Mutating a minibinder against a bacterial YEATS domain-containing protein

The binder covered a surface made mostly of loops, with a short piece of strand, on a bacterial YEATS domain-containing protein. This surface offered an acidic patch, a proline-rich loop with accessible backbone, and a hydrophobic stretch around a tryptophan.

The target sequence, possibly one domain of the full protein: MNLRLRNAWKYTGDDLWDWRVFLEDDGTGDLDEVEWVEYLLHPTFPQPRRIRKDRDSQFSLSTRGWGVFLIRAFAHTRDGEKIKLQHQLHLSYDPEEGETD

The starting minibinder, 87 residues long: NNQLEYNGSLPLYGEIWIQIKGKPEPLLYEKDIKDFFLKKQEKKYKKIKRKYKDVVRVVYVLFFKNGSQINLEVTRKDGKFEVEYPQ

Computed backbone of the complex, before any changes:
């Protein structure tokens, strides 16, 4: 399976960011085999285990935070597989930056 | 109320994390906190502010016997120590 995580961010002032993390399949169609995603966030987030089921948003999790960390996730497939994913969250104070890649 | 509580319950244990301006990673200040008296937390806040320049946030991560986790921000406002509880 060809799946990876990406993140986008927007600095909102006061040392806080709106950011989101989502799956990409780079055009392979493998997103259609994913049923739901479990995101595991840093302990400094309330309810750090977040479940997302919305395929149309690429299983996007949008939240607000202030620290970077290694995001861990599990993609749960229709055939019952559990795929481990990791992504180093990227945030920048630069107002001209807003997404990975 | 003289202790860090949430919905009438004391935490089983807690951690203190801080945000320092310009540093992207959260800094763990203290783990395995089991004493939640507010006066003790105020003394810790003062120590944090002396030890580190440019502290933006001090966040308590509290773990409860039922498995829940609650995050509280502590601050000083108008010379007073304040705790921001989630709803």
């Amino acid at each position: 399976m060809n799946l990876r995580l990406r993140n986008a961010w927007k600095y909102t002032g006061d040392d806080l960011w709106d950011w989101r993390v989502f799956l990409e399949d780079d055009g392979t169609g493998d997103l259609d085999e994913v049923e739901w995603v479990e995101y595991l966030l840093h302990p400094t987030f309330p309810q750090p285990r977040r479940i997302r089921k919305d395929r149309d948003s690429q299983f996007s999790l949008s939240t607000r935070g202030w620290g970077v960390f290694l995001i861990r996730a599990f993609a749960h497939t229709r055939d019952g597989e559990k795929i481990k994913l990791q992504h180093q969250l990227h945030l920048s104070y630069d107002p001209e930056e807003g997404e990975t890649d | 109320n003289n202790q860090l509580e949430y919905n009438g319950s004391l935490p089983l244990y807690g951690e203190i994390w801080i945000q320092i301006k310009g540093k992207p990673e959260p800094l763990l200040y203290e783990k395995d906190i089991k004493d939640f008296f507010l006066k003790k937390q105020e003394k810790k806040y003062k120590k944090i502010k002396r030890k580190y320049k440019d502290v933006v946030r001090v966040v308590y991560v509290l773990f409860f016997k039922n498995g829940s986790q609650i995050n509280l921000e502590v601050t000083r406002k108008d010379g007073k120590f304040e705790v921001e509880y989630p709803q």

All structures and changes in binding came from computational prediction, and none was measured at the bench.

In the binder's first strand, W17 lay against target H42 and T44, while Q19 hydrogen-bonded to the backbone of target D15 and leaned on target W66. The following binder loop, including K21, P24 and P26, reached target D15, H42 and W66 through V68. From the third strand, R57 held the target backbone at D14 and D15, and from the fourth, Q69 and N71 hydrogen-bonded to the backbone of the proline-rich loop. Each candidate was made by mutating the template, meaning the best binder up to that point.

1. The first candidate changed P to V at position 26 and R to N at position 57. The proline had rested on target H42, W66 and G67, and the arginine had combined its backbone hydrogen bonds with packing against target L16 and W66. The pair was predicted to be severely damaging, and the binder could not be placed with confidence. Asparagine probably lacked arginine's reach, and valine may have loosened the loop, but the effects could not be separated.

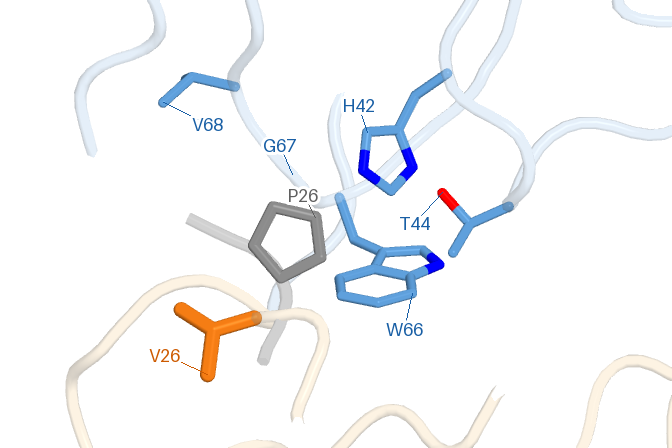
P to V at position 26, overlaid on the template's pose, with the old side chain gray, the new one orange, and target H42, T44, W66, G67 and V68 blue. The close-ups each come from a single predicted structure, whose polar contacts are dashed; the discussion ignores those that don't recur across predictions.

2. Next came V to T at position 59 and N to E at position 71. V59 had grazed target W66, and N71 had hydrogen-bonded to the backbone of target P43, T44 and F45. Predicted binding was far weaker, with no reliable pose. Glutamate cannot donate hydrogen bonds as an amide does, which may have mattered, as may the added polarity at position 59.

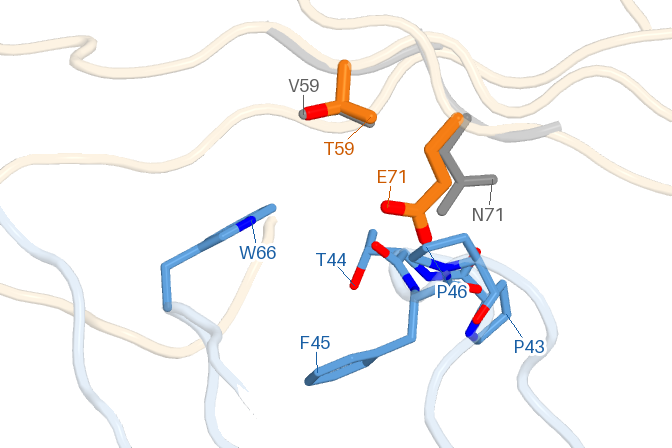
N to E at position 71 and V to T at position 59, overlaid on the template's pose near target P43 through P46 and W66.

3. G to E at position 8 altered a binder loop that had no lasting contact with the target. The mutation was expected to help, and this candidate became the template. E8 made no lasting contact either, so the interface did not explain the gain.

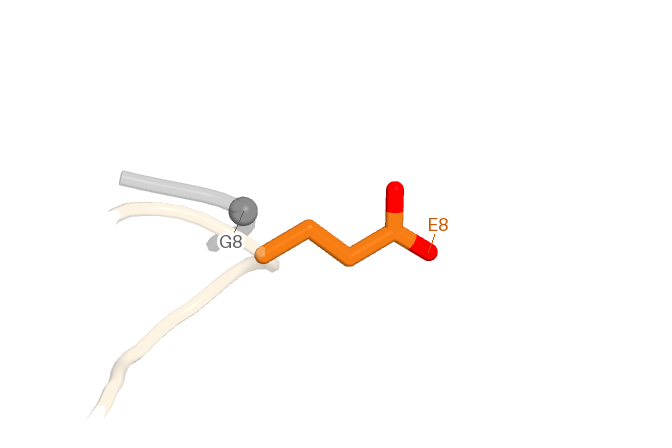
G to E at position 8, with no target residue near enough to show.

4. V to L at position 61 enlarged a third-strand residue that, in the new template, only brushed target P43 and T44. Predicted binding was weaker. Leucine packed more fully against both residues, so added contact was not in itself a benefit. Its extra length may have disturbed how the neighboring strands met this loop.

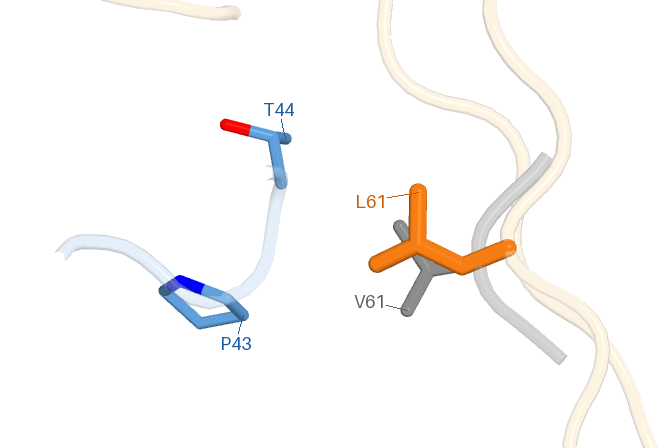
V to L at position 61, beside target P43 and T44.

5. The same light contact with target P43 and T44 was changed by V to F at position 61. This was expected to hurt badly, and no convincing complex emerged. Taken with leucine, the result suggested a tight space in which the penalty grew with side-chain size.

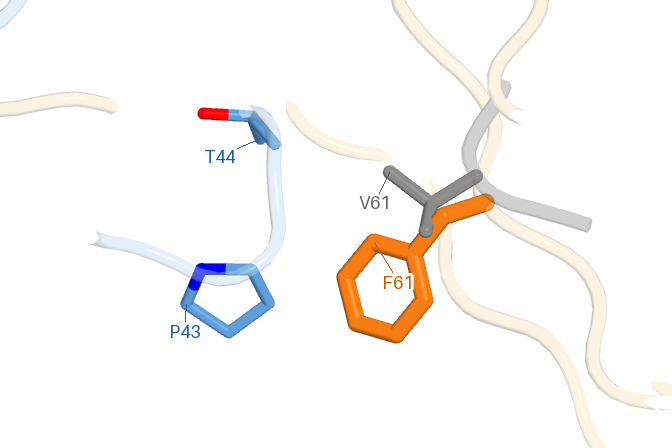
V to F at position 61, beside target P43 and T44.

6. This candidate combined W to F at position 17 with E to F at position 25. W17 had lain against target H42 and T44, while E25 had just reached target V68. Predicted binding fell sharply, leaving the pose uncertain. A smaller ring at position 17 or a bulky hydrophobic group in the loop could each have been responsible.

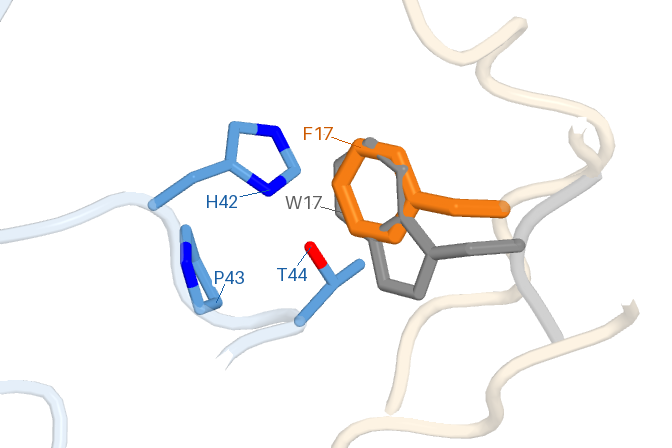
W to F at position 17, with target H42, P43 and T44.

7. R to L at position 57 came with V to I at position 59. R57 had engaged target D14, D15, L16 and W66, and V59 had also sat against that tryptophan. The combination was predicted to be very damaging, and it gave no dependable pose. Leucine's side chain cannot replace arginine's hydrogen bonds, a plausible cost, though the larger residue at position 59 may also have contributed.

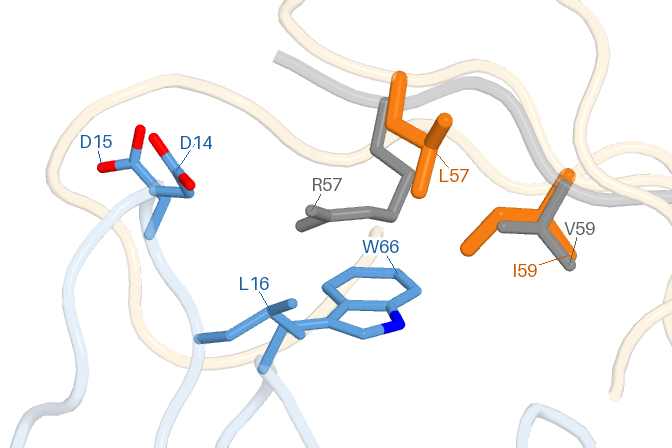
R to L at position 57 and V to I at position 59, overlaid on the template's pose near target D14, D15, L16 and W66.

8. The mutations here were E to R at position 15 and K to F at position 21. Binder E15 had skimmed target P43, and binder K21 had formed a salt bridge with target D15. Predicted binding was much weaker, and the binder's placement was unresolved. The charge reversal or an aromatic ring beside the acidic patch might have been at fault, so this did not establish that the salt bridge was needed.

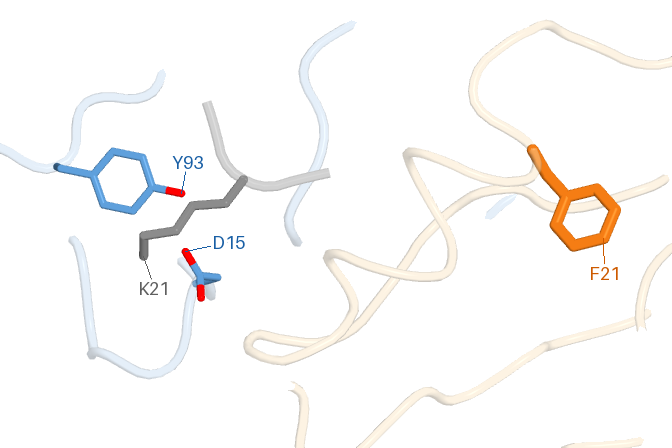
K to F at position 21, overlaid on the template's pose near target D15 and Y93.

9. K to E at position 65 and D to K at position 78 reversed two loop charges, neither in regular contact with the target. They were predicted to be tolerated, with essentially no change, and the template was kept. The new side chains also stayed clear of the target, which probably explained the indifference.

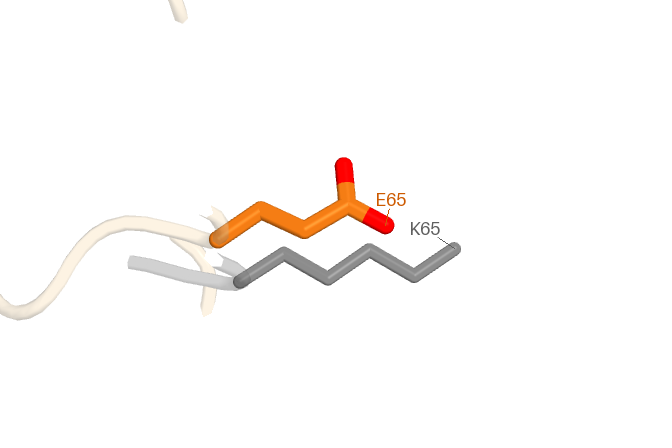
K to E at position 65, with no target residue close enough to draw.

10. E to L at position 15 was paired with R to Y at position 57. The glutamate had lightly touched target P43, and the arginine had bonded to the backbone of target D14 and D15. These mutations were expected to hurt greatly, and no trustworthy pose was found. A rigid tyrosine seemed a poor substitute for a flexible hydrogen-bond donor, although position 15 could have shared the blame.

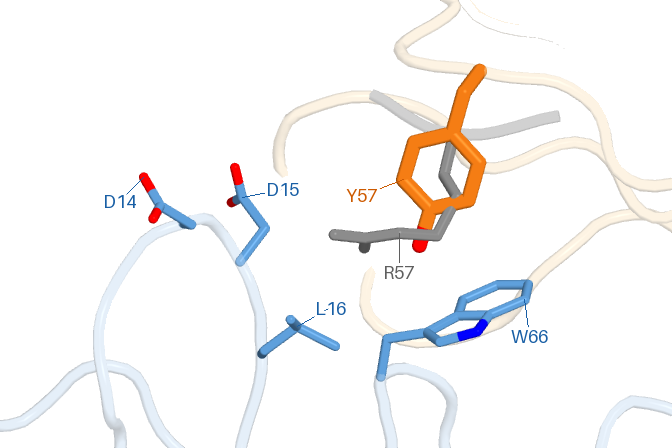
R to Y at position 57, overlaid on the template's pose near target D14, D15, L16 and W66.

11. P to W at position 24 accompanied V to L at position 61. P24 had nestled against target V68, with a hydrogen bond between their backbones, and V61 had brushed target P43 and T44. Predicted binding was far weaker, without a well-defined complex. Leucine alone had cost less, suggesting that tryptophan added harm, perhaps by crowding the backbone pairing.

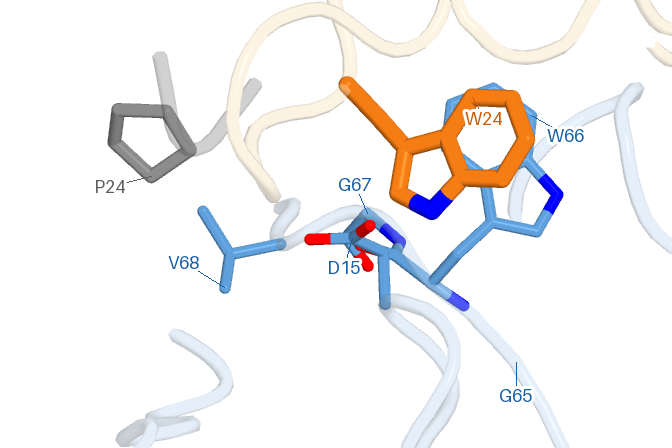
P to W at position 24, overlaid on the template's pose near target D15 and G65 through V68.

12. Another candidate made P to T at position 26 and R to V at position 57. Both original residues had touched target W66, with the proline also on target H42 and G67 and the arginine on target D14 through L16. The changes were predicted to be highly damaging, and the new contacts could not be read reliably. As in the first candidate, lost loop rigidity and lost reach were both plausible causes.

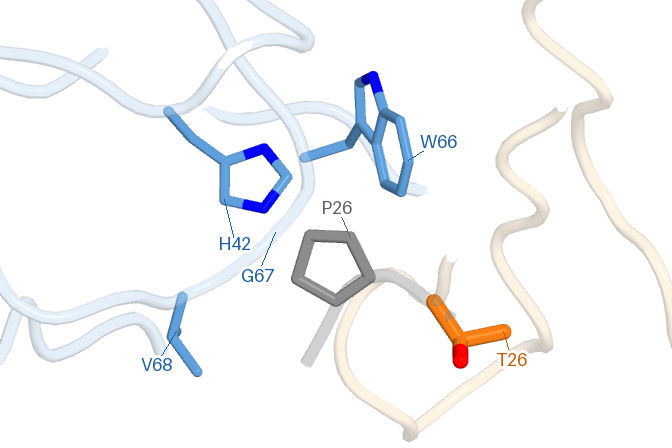
P to T at position 26, overlaid on the template's pose near target H42, W66, G67 and V68.

13. W to F at position 17 returned, now with K to R at position 21. W17 had covered target H42 and T44, and K21 had paired with target D15. The combination was expected to hurt. F17 and R21 kept those same partners, and binder N71 gained packing against target T44, so the contacts did not account for the decline. The smaller ring may have covered its site less well, but that was not isolated.

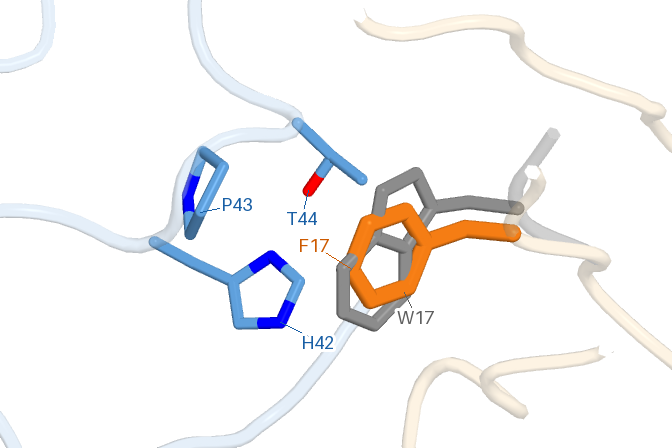
W to F at position 17, next to target H42, P43 and T44.

14. E to F at position 25 was then made alone, at a residue in marginal contact with target V68. Predicted binding dropped steeply, and the binder had no settled pose. This mutation could therefore have accounted for the sixth candidate's result by itself. So light a contact hardly explained the loss, though phenylalanine may have altered the loop between binder P24 and P26.

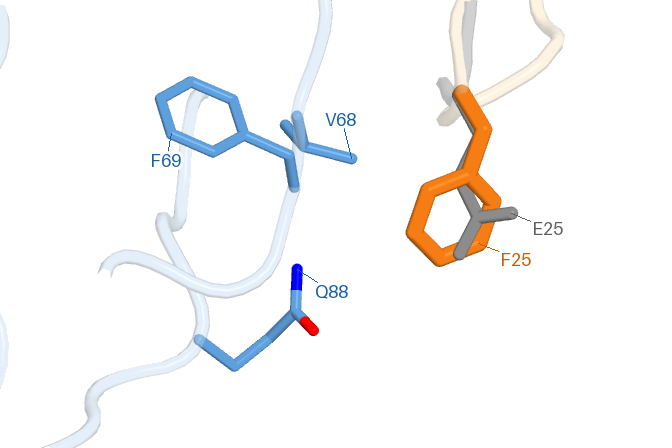
E to F at position 25, with target V68, F69 and Q88.

15. V to I at position 59, also on its own, enlarged a side chain that had rested on target W66. It was predicted to be strongly damaging, with no credible placement of the binder. The fit against the tryptophan apparently left no room for an extra carbon. The seventh candidate's loss thus could not be assigned simply to removing R57.

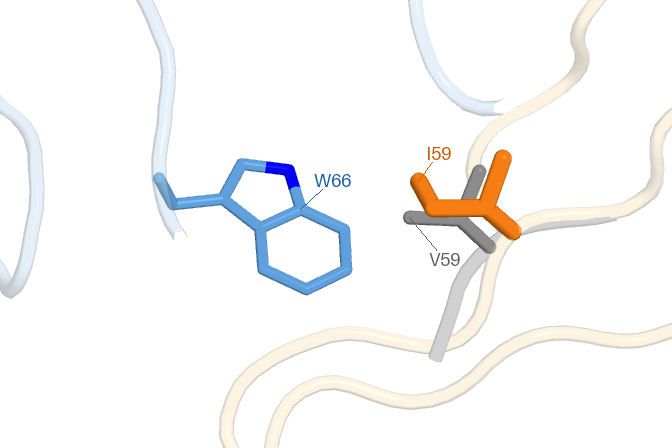
V to I at position 59, beside target W66.

16. P to A at position 24 and R to I at position 57 replaced the proline on target V68 and the arginine spanning target D14, D15, L16 and W66. Predicted binding was much weaker, and the pose was indeterminate. Alanine could in principle keep the backbone hydrogen bond, so a looser loop or the loss of arginine's polar tip seemed likelier causes.

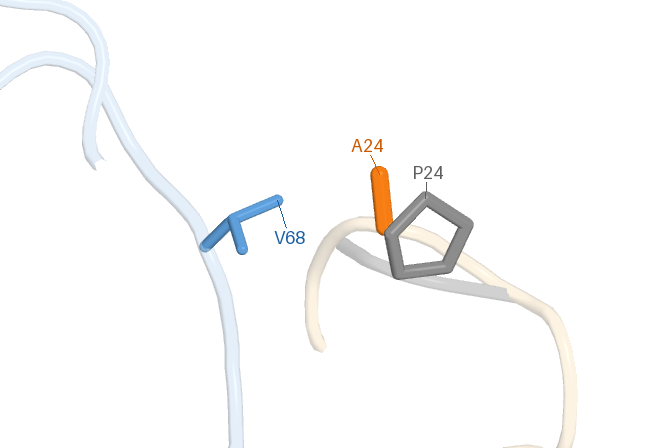
P to A at position 24, overlaid on the template's pose near target V68.

17. V to I at position 56 was combined with P to L at position 86. V56 had lain against target D15, while P86, near the binder's C terminus, had no persistent target contact. The pair was predicted to be highly advantageous, and this candidate became the template. I56 stayed on target D15, and L86 just reached target P46. Fuller packing or a more adaptable tail may have helped, but neither mutation could be credited alone.

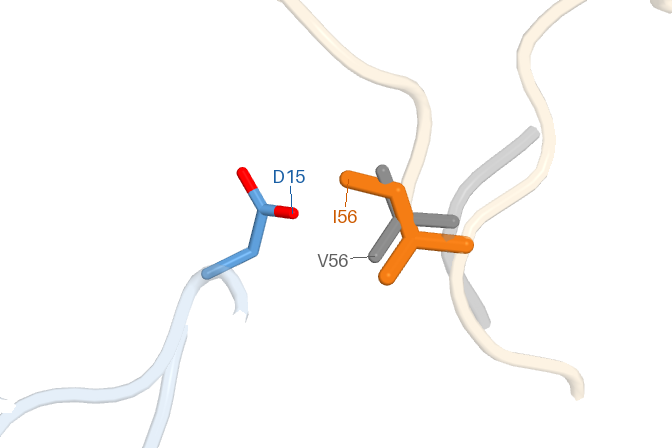
V to I at position 56, beside target D15.

18. E to R at position 25 came with R to W at position 57. In this template E25 sat against target V68, and R57 still held target D14, D15, L16 and W66. The mutations were expected to hurt severely, and no reliable complex was obtained. An indole probably could not reproduce arginine's hydrogen-bond geometry, and the charge reversal fell at an already sensitive position.

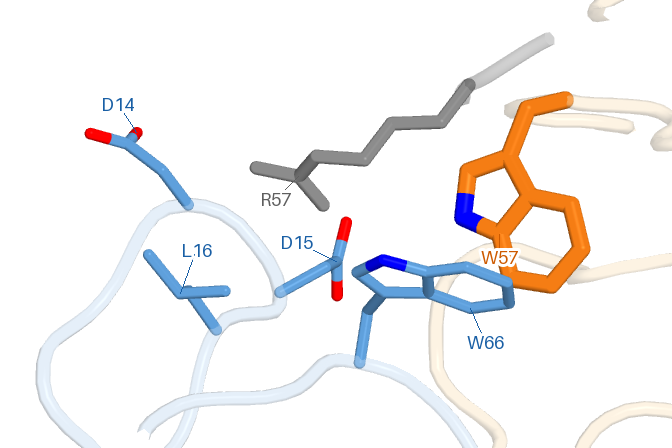
R to W at position 57, with target D14, D15, L16 and W66.

19. K to P at position 21 was joined by F to Y at position 63. K21 had formed the salt bridge with target D15, and F63 had no consistent target contact. Predicted binding was stronger, and both mutations were kept. P21 made no stable contact, while Y63 grazed target P43. The salt bridge was thus dispensable in this setting. Proline may have stiffened the loop usefully, or tyrosine may have extended the interface.

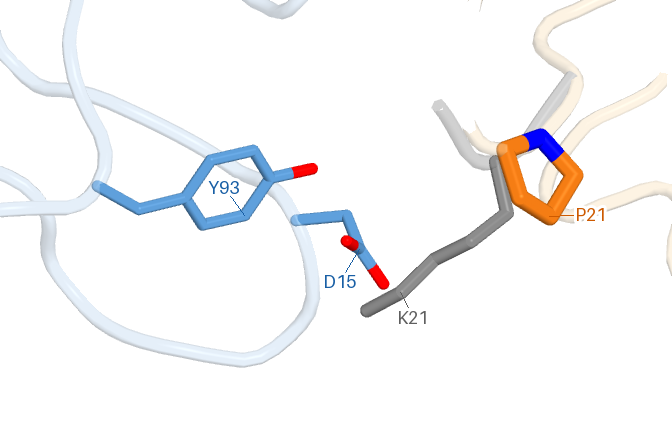
K to P at position 21, with target D15 and Y93.

That candidate was the best overall, with a confidently modelled interface and far stronger predicted binding than the starting design. It carried G to E at position 8, K to P at position 21, V to I at position 56, F to Y at position 63 and P to L at position 86.

The final sequence: NNQLEYNESLPLYGEIWIQIPGKPEPLLYEKDIKDFFLKKQEKKYKKIKRKYKDVIRVVYVLYFKNGSQINLEVTRKDGKFEVEYLQ

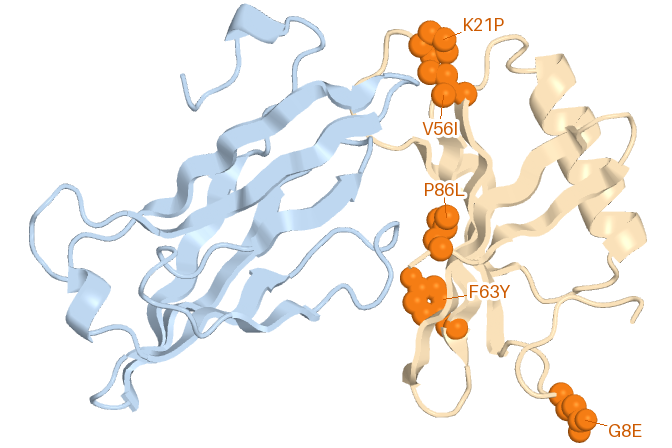
The whole final complex, with the target pale blue, the binder pale orange, and side chains that differ from the start as orange spheres.

The predictions favored a binder that hydrogen-bonded to the target's loop backbones and fitted closely around target W66. Binder R57 and Q19 supplied long polar side chains to the backbone of the acidic patch, and the amides of binder Q69 and N71 served the proline-rich loop. Every candidate lacking R57 fared far worse, though each carried a second mutation, and Q19 and Q69 were never varied. For packing, the favored binder kept a large aromatic, W17, over target H42 and T44, and the compact rings of P24 and P26 along target W66 through V68, with E25 between them.

The clearest things to avoid were side chains larger than valine at binder positions 59 and 61, and phenylalanine at position 25. The predicted gains came at the margins of the interface or beyond it, from E8, from I56 together with L86, and from P21 together with Y63, while the central side chains stayed as they were.